# Swapping side chains in an antibody against elongation factor 1-beta

The starting design is an antibody Fv whose loops rest against strands and loops of elongation factor 1-beta from Haloarcula marismortui. All structures and binding outcomes here are computed predictions, not laboratory measurements.

Target: MGKVAAKIKVMPESPEVDLDDLQERLEGVLPEGTKINGFEREDVAFGLVALTPTVIVPDDTGGTEAVEEAFANVDDVESVSIESTGRL

Starting design: VH: EVQLVQSGAEVKKPGSSVKVSCKASGGTSSIYAISWVRQAPGQGLEWMGGIINYYGQANYAQKFQGRVTITADESTSTAYMELSSLRSEDTAVYYCARLPLTDSDDDDNPISWGQGTLVTVSS VL: NFMLTQPHSVSESPGKTVTISCTRSSGSIGNNFVYWYQQRPGSAPTTVIYRNDKRQSGVPDRFSGSIDSSSNSASLTISGLKTEDEADYYCQSDDASQKLGVFGGGTKLTVL

Backbone model:
């Protein structure tokens, strides 16, 4: 019924990863029924930039987990973590 | 709380090398940066170099390029800084500092400093 | 590379407010996080402010950090100044393009 907005922090494997390309690849692996509502970028250390999409998912137990798994399997991704969630 | 414990003080001769260790305990973040910072007597803090734990290529200040090697051993949660071709002006306290990069709980994963390691270079 | 410039020293009376500036020489101060460290004589540094304006756990709320884009600077503000605040204070940020850390020269705070 409802939807959840989740900020999912994606850490690239290196500072050399092309963030525009990574952003497109993350968009390309979204599970059905989910969408991205923007990206944030954060310089975290030594040229490493975290990429944090806001993802809209269905309000059920599998929504964010499926997105997390999809993102984790993208090349050049070192880690995926939930930063925050909010009900819509 | 993360605690950083560094190896003990060393007295070195000019031209030799020193390797300082920095062992972390506690903390919940698996993604972090380690910086090495030194302070000569009566001077300010000087950044020497740093490493992101999962990306094994360290970064070095130009002043130390070619003389410093920074590494991290994830299995022991220990970072190392080796400074070669020591000179008297390398006499300083050497600090490690740990910056977590992915953490939503600031109380469990603060930025931590080691206690410092005095390296004295004398003939 | 850019530099971070701090005043060499500042002084103020107990109970008053002091502001320590940290001015970035090139590129925007807002491009990279600013950190503030306190170092008492004979001790290792400790972290006061991280990520521009967040206090590290255990730091009194009279310490605050801010960014001012118009002057291209960060500031550490200490209100209700206490004698135990007497220390050296350093700002730090990253030069993301060179993948280097950058420290300010440090500011000695004297509480008169």
């Amino acid at each position: 019924m409802g939807k959840v907005a989740a900020k999912i922090k994606v850490m690239p494997e290196s500072p050399e990863v092309d963030l525009d390309d990574l952003q497109e690849r993350l968009e390309g692996v979204l599970p059905e029924g989910t969408k991205i509502n923007g990206f944030e970028r954060e310089d975290v250390a030594f040229g490493l930039v975290a990429l944090t999409p806001t993802v809209i998912v269905p309000d059920d137990t599998g929504g964010t987990e499926a997105v997390e798994e999809a993102f984790a399997n993208v090349d050049d991704v070192e880690s995926v973590s939930i930063e925050s969630t909010g009900r819509l | 709380e993360v605690q950083l414990v560094q190896s003990g003080a060393e007295v070195k001769k000019p031209g030799s090398s020193v390797k300082v260790s920095c062992k972390a305990s506690g903390g919940t973040s698996s993604i972090y940066a380690i910086s090495w910072v030194r302070q000569a007597p009566g001077q300010g803090l000087e950044w020497m170099g740093g490493i992101i734990n999962y990306y094994g290529q360290a970064n070095y200040a130009q002043k130390f390029q070619g003389r410093v090697t920074i590494t991290a051993d994830e299995s022991t949660s220990t970072a190392y800084m080796e400074l070669s071709s020591l000179r008297s002006e390398d006499t300083a306290v050497y600090y490690c500092a740990r910056l977590p990069l992915t953490d939503s709980d600031d109380d469990d994963n603060p930025i931590s400093w080691g206690q410092g390691t005095l390296v004295t270079v004398s003939s | 590379n850019f530099m971070l410039t701090q005043p060499h020293s500042v002084s103020e009376s107990p109970g008053k407010t002091v502001t320590i500036s940290c001015t970035r020489s090139s590129g925007s101060i807002g491009n990279n996080f600013v950190y503030w460290y306190q170092q008492r004589p004979g001790s290792a540094p400790t972290t006061v402010i991280y990520r521009n304006d967040k206090r590290q756990s255990g730091v009194p709320d009279r310490f605050s950090g801010s960014i001012d884009s118009s002057s291209n600077s960060a500031s550490l503000t200490i209100s209700g100044l206490k004698t135990e605040d007497e220390a050296d204070y350093y700002c730090q940020s990253d030069d993301a393009s060179q993948k280097l850390g950058v420290f300010g020269g440090g500011t000695k705070l004297t509480v008169l």

Binder residues are marked HC (heavy chain) or LC (light chain), and unmarked residues belong to the target. Numbering runs sequentially along each chain.

The target's F46 sits among HC A33, HC W47, HC I52 and LC K99, with its backbone hydrogen-bonded to LC D94. Nearby, HC Y54 and HC Y55 line the stretch from P12 to P15, while HC L101 lies against M11, V44 and A45. Each trial alters the best design so far, called the incumbent.

## Trial 1: HC Y55H and LC D94L

HC Y55 rests on S14 and P15, and LC D94 holds the F46 backbone. Do these swaps make the binder stickier? No, it is predicted to be far less sticky, and the incumbent stays.

The variant cannot be placed reliably, so its contacts are unknown. Leucine's side chain cannot hydrogen-bond, which may matter, but either swap could be responsible.

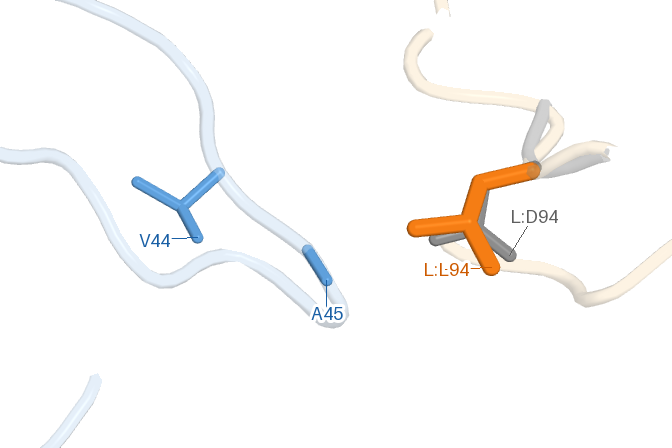
LC D94L near V44 and A45, with the old binder laid onto the new pose (old side chain gray, new orange, target residues blue). Only one of the repeated predictions is pictured each time, with dashes for its possible hydrogen bonds; the discussion ignores those that don't recur across predictions.

## Trial 2: HC I31N, HC Y54F and LC K99R

HC I31 grazes M11, E78 and S79. HC Y54 hydrogen-bonds to the P12 backbone and touches E13 and E78, while LC K99 meets F46 and forms a salt bridge with E16. What is the effect on binding? Positive, by prediction, and this becomes the incumbent.

HC N31 leans on M11 and hydrogen-bonds to S79. HC F54 trades its hydrogen bond for nonpolar contact with M11 and L48, and LC R99 keeps lysine's partners. Together these gains seem to outweigh HC L101 leaving M11 and A45.

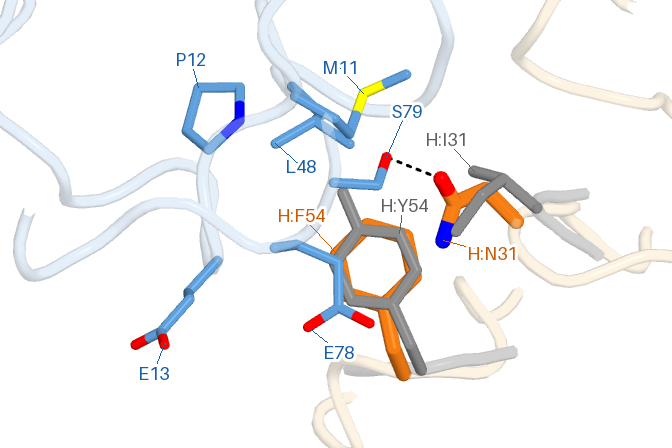
HC Y54F and HC I31N among M11, P12, E13, L48, E78 and S79.

## Trial 3: LC F33Y and LC A96S

LC F33 lies against E42, and LC A96 just brushes D43 and G47. Would the altered binder hold on more firmly? Yes, a firmer hold is predicted, and both swaps carry forward.

Each adds a hydroxyl that finds a carboxylate: LC Y33 hydrogen-bonds to E42 while still resting on it, and LC S96 bonds to D43. Such donors appear to suit this acidic strand.

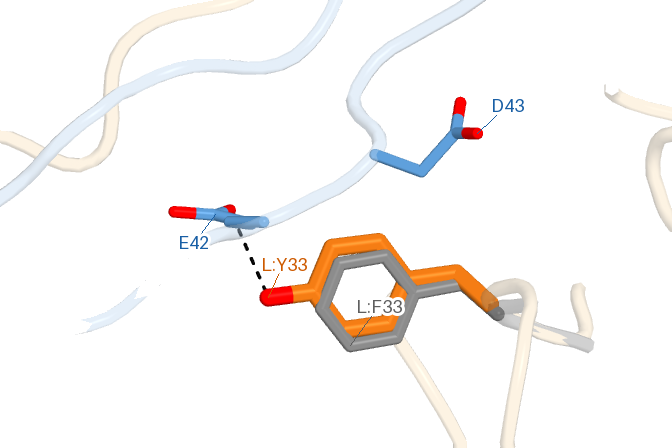
LC F33Y beside E42 and D43.

## Trial 4: HC Y55I and HC I111V

HC Y55 covers S14 and P15, whereas HC I111 has no lasting target contact. Does predicted binding go up, go down or stay flat? Slightly up, giving a new incumbent.

HC I55 touches P15 and L48, HC I52 gains A45, and HC V111 remains uninvolved. A branched hydrocarbon may fit this nonpolar patch, though the swaps are not tested separately.

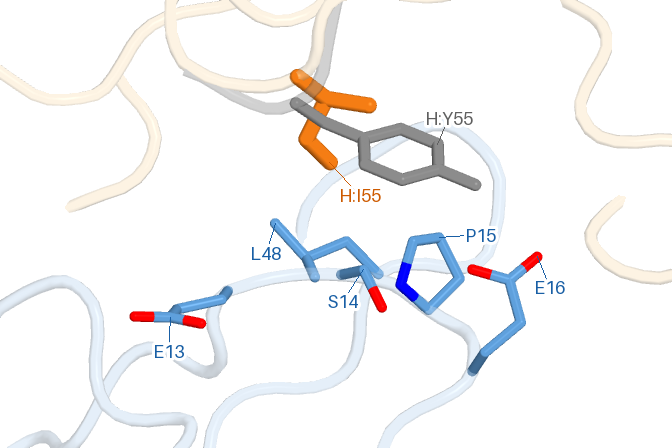
HC Y55I near S14, P15 and L48.

## Trial 5: HC N31Y and HC I55L

HC N31 touches M11 and bonds to S79, and HC I55 spans P15 and L48. Would this variant lose grip? Yes, its modelled grip loosens, so neither swap is kept.

HC Y31 lies against E78 and S79, bonding to the E78 backbone, and HC L55 exchanges L48 for S14. HC S104 gains a hydrogen bond to E83, but the surrendered contacts are apparently worth more.

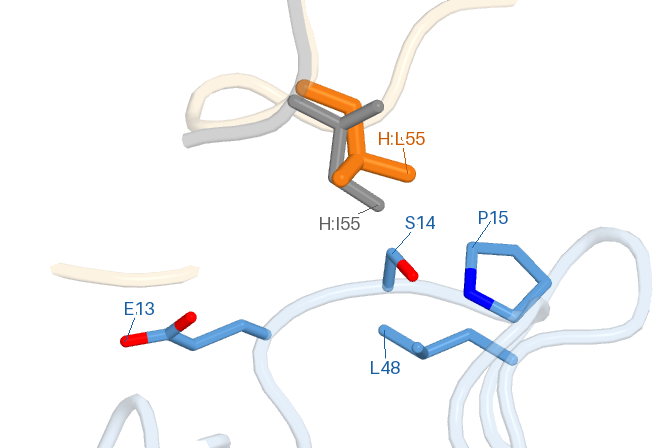
HC I55L near S14, P15 and L48.

## Trial 6: HC I55Y and HC T102S

HC I55 sits on P15 and L48, while HC T102 skims K9, M11, S81 and E83. Is the result stickier? No, it is computed to be less sticky, and the incumbent stands.

HC Y55 returns to S14 and P15, and the HC S102 backbone bonds to S81. Giving up L48, along with the contact between HC I52 and A45, may contribute.

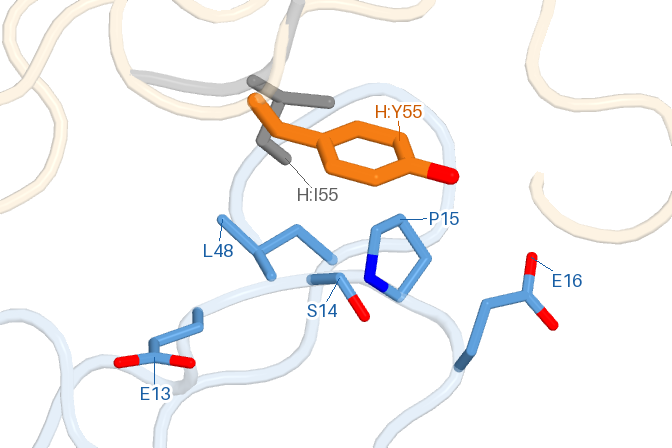
HC I55Y beside the E13 to E16 loop and L48.

## Trial 7: HC N31Q and HC F54M

HC N31 engages M11 and S79, and HC F54 nestles among M11, E13, L48 and E78. What does this pair do to binding? The predicted effect is strongly negative, and both swaps are dropped.

HC Q31 preserves asparagine's contacts, but HC M54 retains only E78, and HC I55 slips from P15 to E13. That suggests the missing ring, whose broad face a flexible methionine cannot reproduce, is the larger problem.

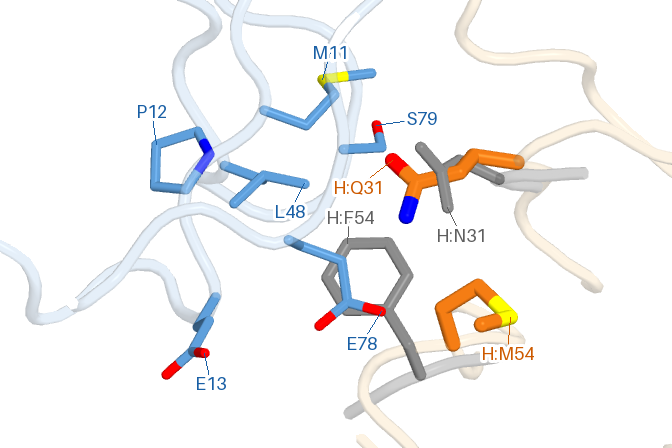
HC F54M and HC N31Q among M11, E13, L48, E78 and S79.

## Trial 8: HC T102I, HC D105P and LC Q98E

HC T102 only skims the target, and neither HC D105 nor LC Q98 touches it consistently. With these replaced, would the hold be firmer? No, it is predicted to be about as firm, so the incumbent remains.

HC P105 meets E83 and LC R99 gains a bond to the F46 backbone, without evident benefit. HC I102 stays peripheral, and LC E98 finds no steady partner.

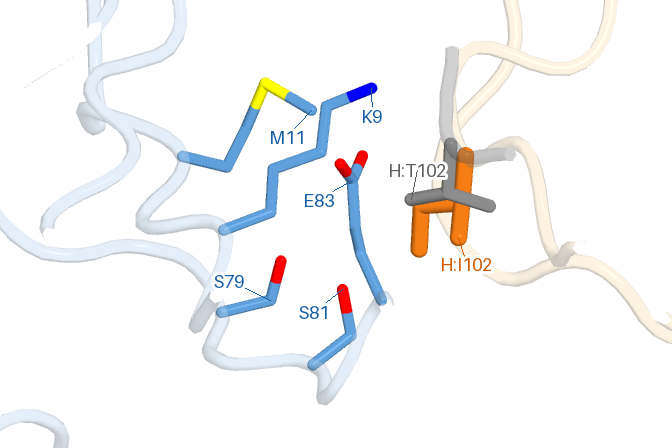
HC T102I near K9, M11, S79, S81 and E83.

## Trial 9: HC N31M, LC S96R and LC R99H

HC N31 bonds to S79 and LC S96 to D43, while LC R99 touches P15 and F46 and pairs with E16. Up, down or flat? Predicted binding goes far down, and nothing carries forward.

HC M31 touches M11 and S79 without the hydrogen bond. LC R96 forms a salt bridge with D43, but LC H99, against F46 and G47, loses the one with E16. HC L101 also releases K9 and V44, so the damage probably has several sources.

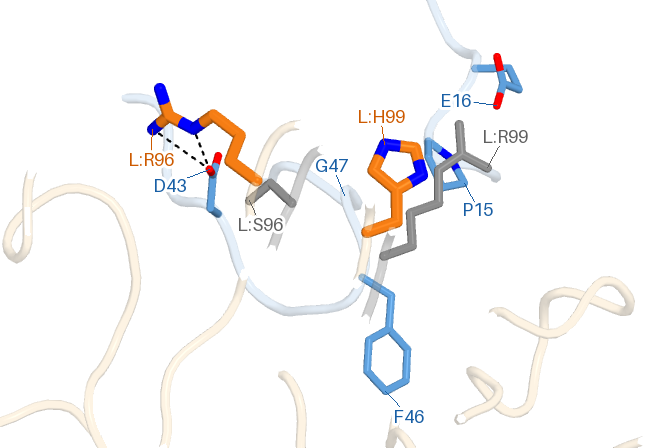
LC R99H and LC S96R with P15, E16, D43, F46 and G47.

## Trial 10: HC N31V and HC F54R

HC N31 and HC F54 share M11, the former also holding S79 and the latter E13, L48 and E78. Would the grip slacken? Yes, it is expected to loosen, leaving the incumbent in place.

HC V31 hardly reaches M11 or S79, and HC R54 touches only E78, with no salt bridge. Positive charge seems a poor substitute for the ring, even between glutamates.

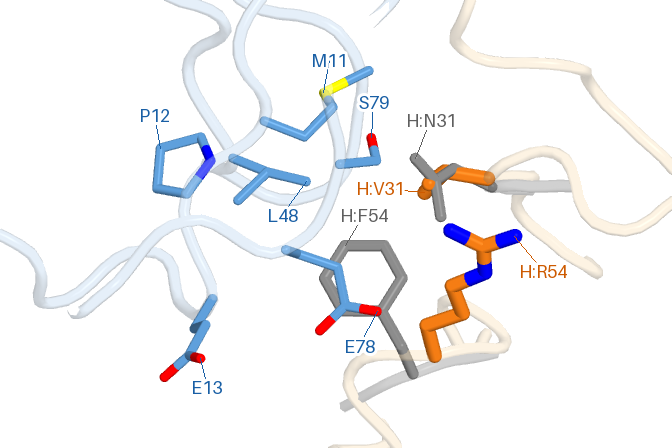
HC F54R and HC N31V among M11, E13, L48, E78 and S79.

## Trial 11: HC G50E and HC T102W

HC G50 lies just within reach of F46, and HC T102 brushes K9, M11, S81 and E83. Do larger side chains make the binder stickier? No, the prediction is far less sticky, and both are discarded.

No dependable pose emerges. A charged glutamate beside F46 or a bulky tryptophan against the strands could disrupt docking, but both explanations are conjecture.

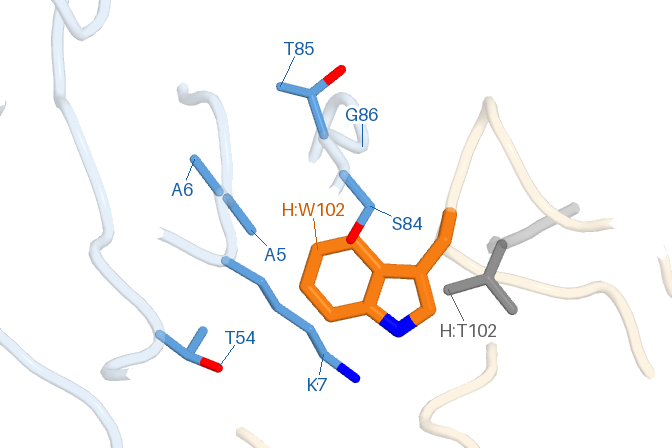
HC T102W near K7, T54 and S84, with the old binder laid onto the new pose.

## Trial 12: HC A33M and LC R99I

HC A33 and LC R99 both flank F46, and the arginine also reaches P15 and E16. What is the effect on binding? Sharply negative, as computed, so the incumbent stays.

The pose is too uncertain to read. Methionine might crowd F46, and isoleucine cannot form a salt bridge.

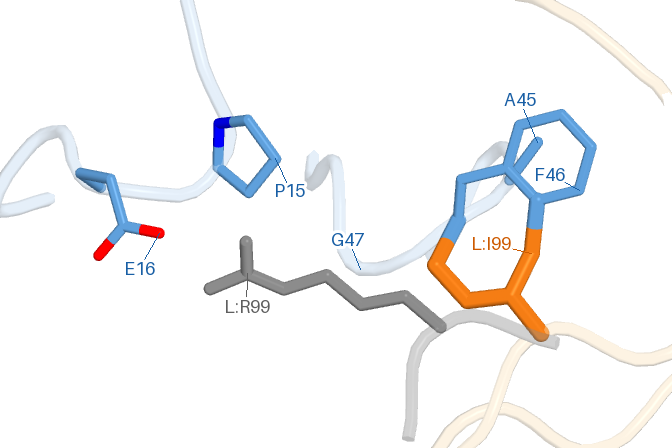
LC R99I near P15, E16 and F46.

## Trial 13: HC I51V and HC I55Y

HC I51 grazes F46, while HC I55 contacts P15 and L48. Would this version hold more firmly? No, its modelled hold is about the same, and it is not adopted.

HC V51 still grazes F46, and HC Y55 settles on S14 and P15. Tyrosine thus seems tolerable here, which cautions against blaming it alone for trial 6.

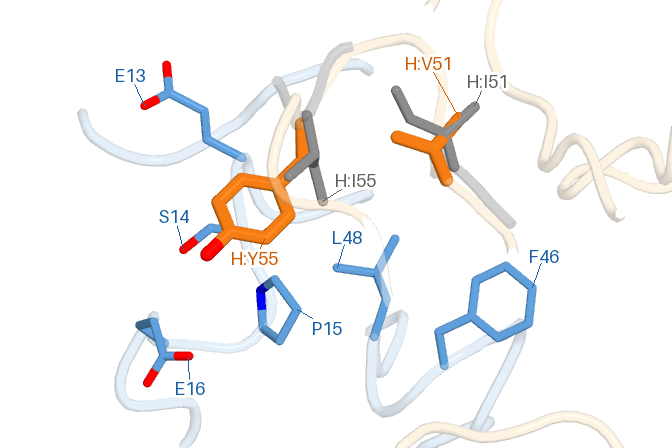
HC I55Y and HC I51V with S14, P15, F46 and L48.

## Trial 14: HC T102I and HC D103K

HC T102 lightly touches the strands, and HC D103 sits near the similarly charged E42 and E83. Does binding move up, move down or stay flat? Up, by prediction, and this becomes the incumbent.

HC I102 remains marginal, and HC K103 only brushes E83. Relief of charge repulsion is a plausible reason, although trial 8 also loses the close approach to E83 without improving, and neither swap is tested alone.

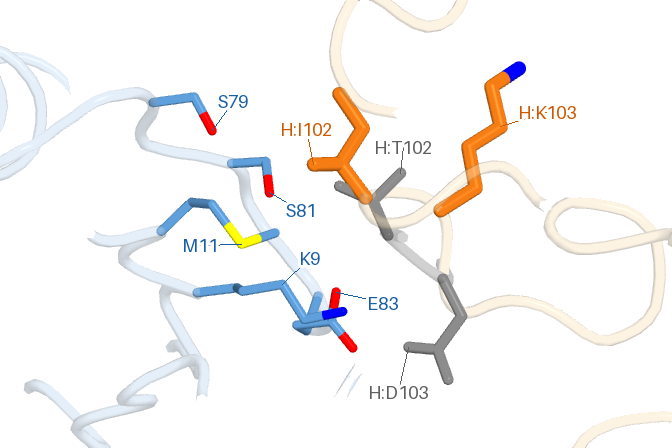
HC T102I and HC D103K near K9, M11, S79, S81 and E83.

## Trial 15: HC N31H and HC S35W

In this incumbent HC N31 bonds to S79, and HC S35 scarcely meets F46. Would the variant lose grip? Yes, a looser grip is predicted, so it is set aside.

HC H31 touches E78 and S79 but bonds to E78 instead, and HC W35 presses on F46. Meanwhile HC F54 loses M11 and E13, suggesting that the new contacts displace more useful ones.

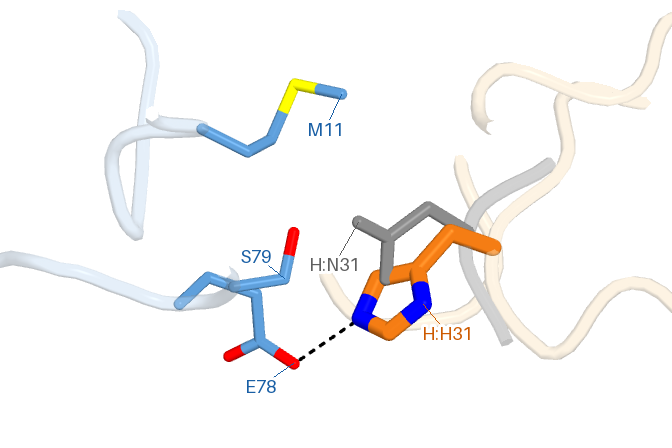
HC N31H beside M11, E78 and S79.

## Trial 16: HC N31S, HC A33Y and HC S35W

HC N31 holds S79, while HC A33 rests against F46 and HC S35 grazes it. Is this combination stickier? No, it is modelled as far less sticky, and the incumbent remains.

HC S31 loses the hydrogen bond, HC Y33 covers A45 and F46, and HC W35 makes no lasting contact. HC I52 loses A45 and F46, as though the added bulk pushes that loop from its seat.

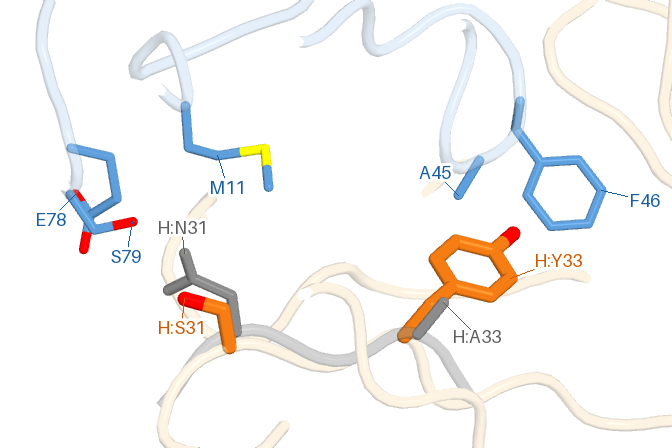
HC A33Y and HC N31S with M11, A45, F46, E78 and S79.

## Trial 17: HC I55Y and LC R99K

HC I55 touches P15 and L48, and LC R99 engages P15, F46 and E16. What is the effect of restoring the starting residues? Neutral, by prediction, so the incumbent is unchanged.

HC Y55 covers S14 and P15. LC K99 keeps F46 and the E16 salt bridge, suggesting that either long, positive side chain serves.

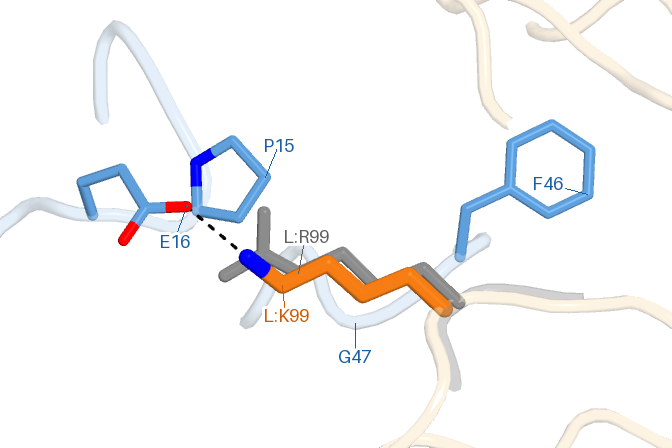
LC R99K near P15, E16, F46 and G47.

## What this target wants

The best design comes from trial 14 and is predicted to bind far better than the start. It carries HC I31N, HC Y54F, HC Y55I, HC T102I, HC D103K, HC I111V, LC F33Y, LC A96S and LC K99R.

Final design: VH: EVQLVQSGAEVKKPGSSVKVSCKASGGTSSNYAISWVRQAPGQGLEWMGGIINFIGQANYAQKFQGRVTITADESTSTAYMELSSLRSEDTAVYYCARLPLIKSDDDDNPVSWGQGTLVTVSS VL: NFMLTQPHSVSESPGKTVTISCTRSSGSIGNNYVYWYQQRPGSAPTTVIYRNDKRQSGVPDRFSGSIDSSSNSASLTISGLKTEDEADYYCQSDDSSQRLGVFGGGTKLTVL

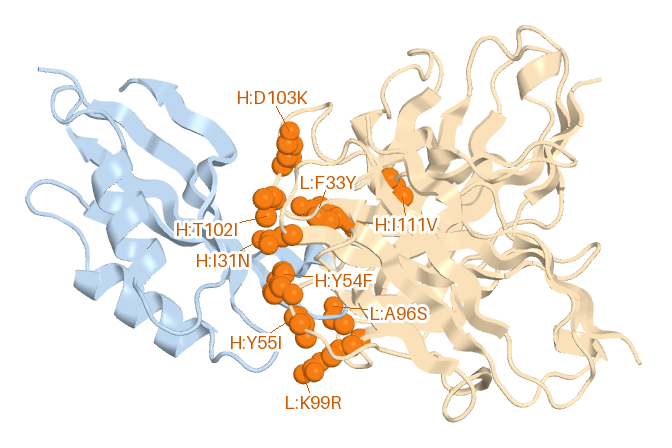
The final complex, with the target pale blue, the binder pale orange and side chains that differ from the start as orange spheres.

The predictions favor a snug pocket for F46, lined by a small HC A33, nonpolar HC W47 and HC I52, and LC R99, with LC D94 bonding to the target's backbone. Beside it they favor an aromatic ring at HC 54 against M11 and L48, and a compact amide at HC 31 for S79. HC L101 holds V44 and makes a backbone hydrogen bond to K9. Isoleucine has at most a slight edge over tyrosine at HC 55.

Around the acidic rim, they favor hydroxyls at LC 33 and LC 96 for E42 and D43, arginine or lysine at LC 99 for E16, and probably no negative charge at HC 103.

They disfavor variants that enlarge HC 33, HC 35 or HC 50 around F46, remove the HC 54 ring, or give up the polar contacts of HC 31, LC 94 or LC 99. Because every trial combines swaps, these preferences for single positions remain inferences.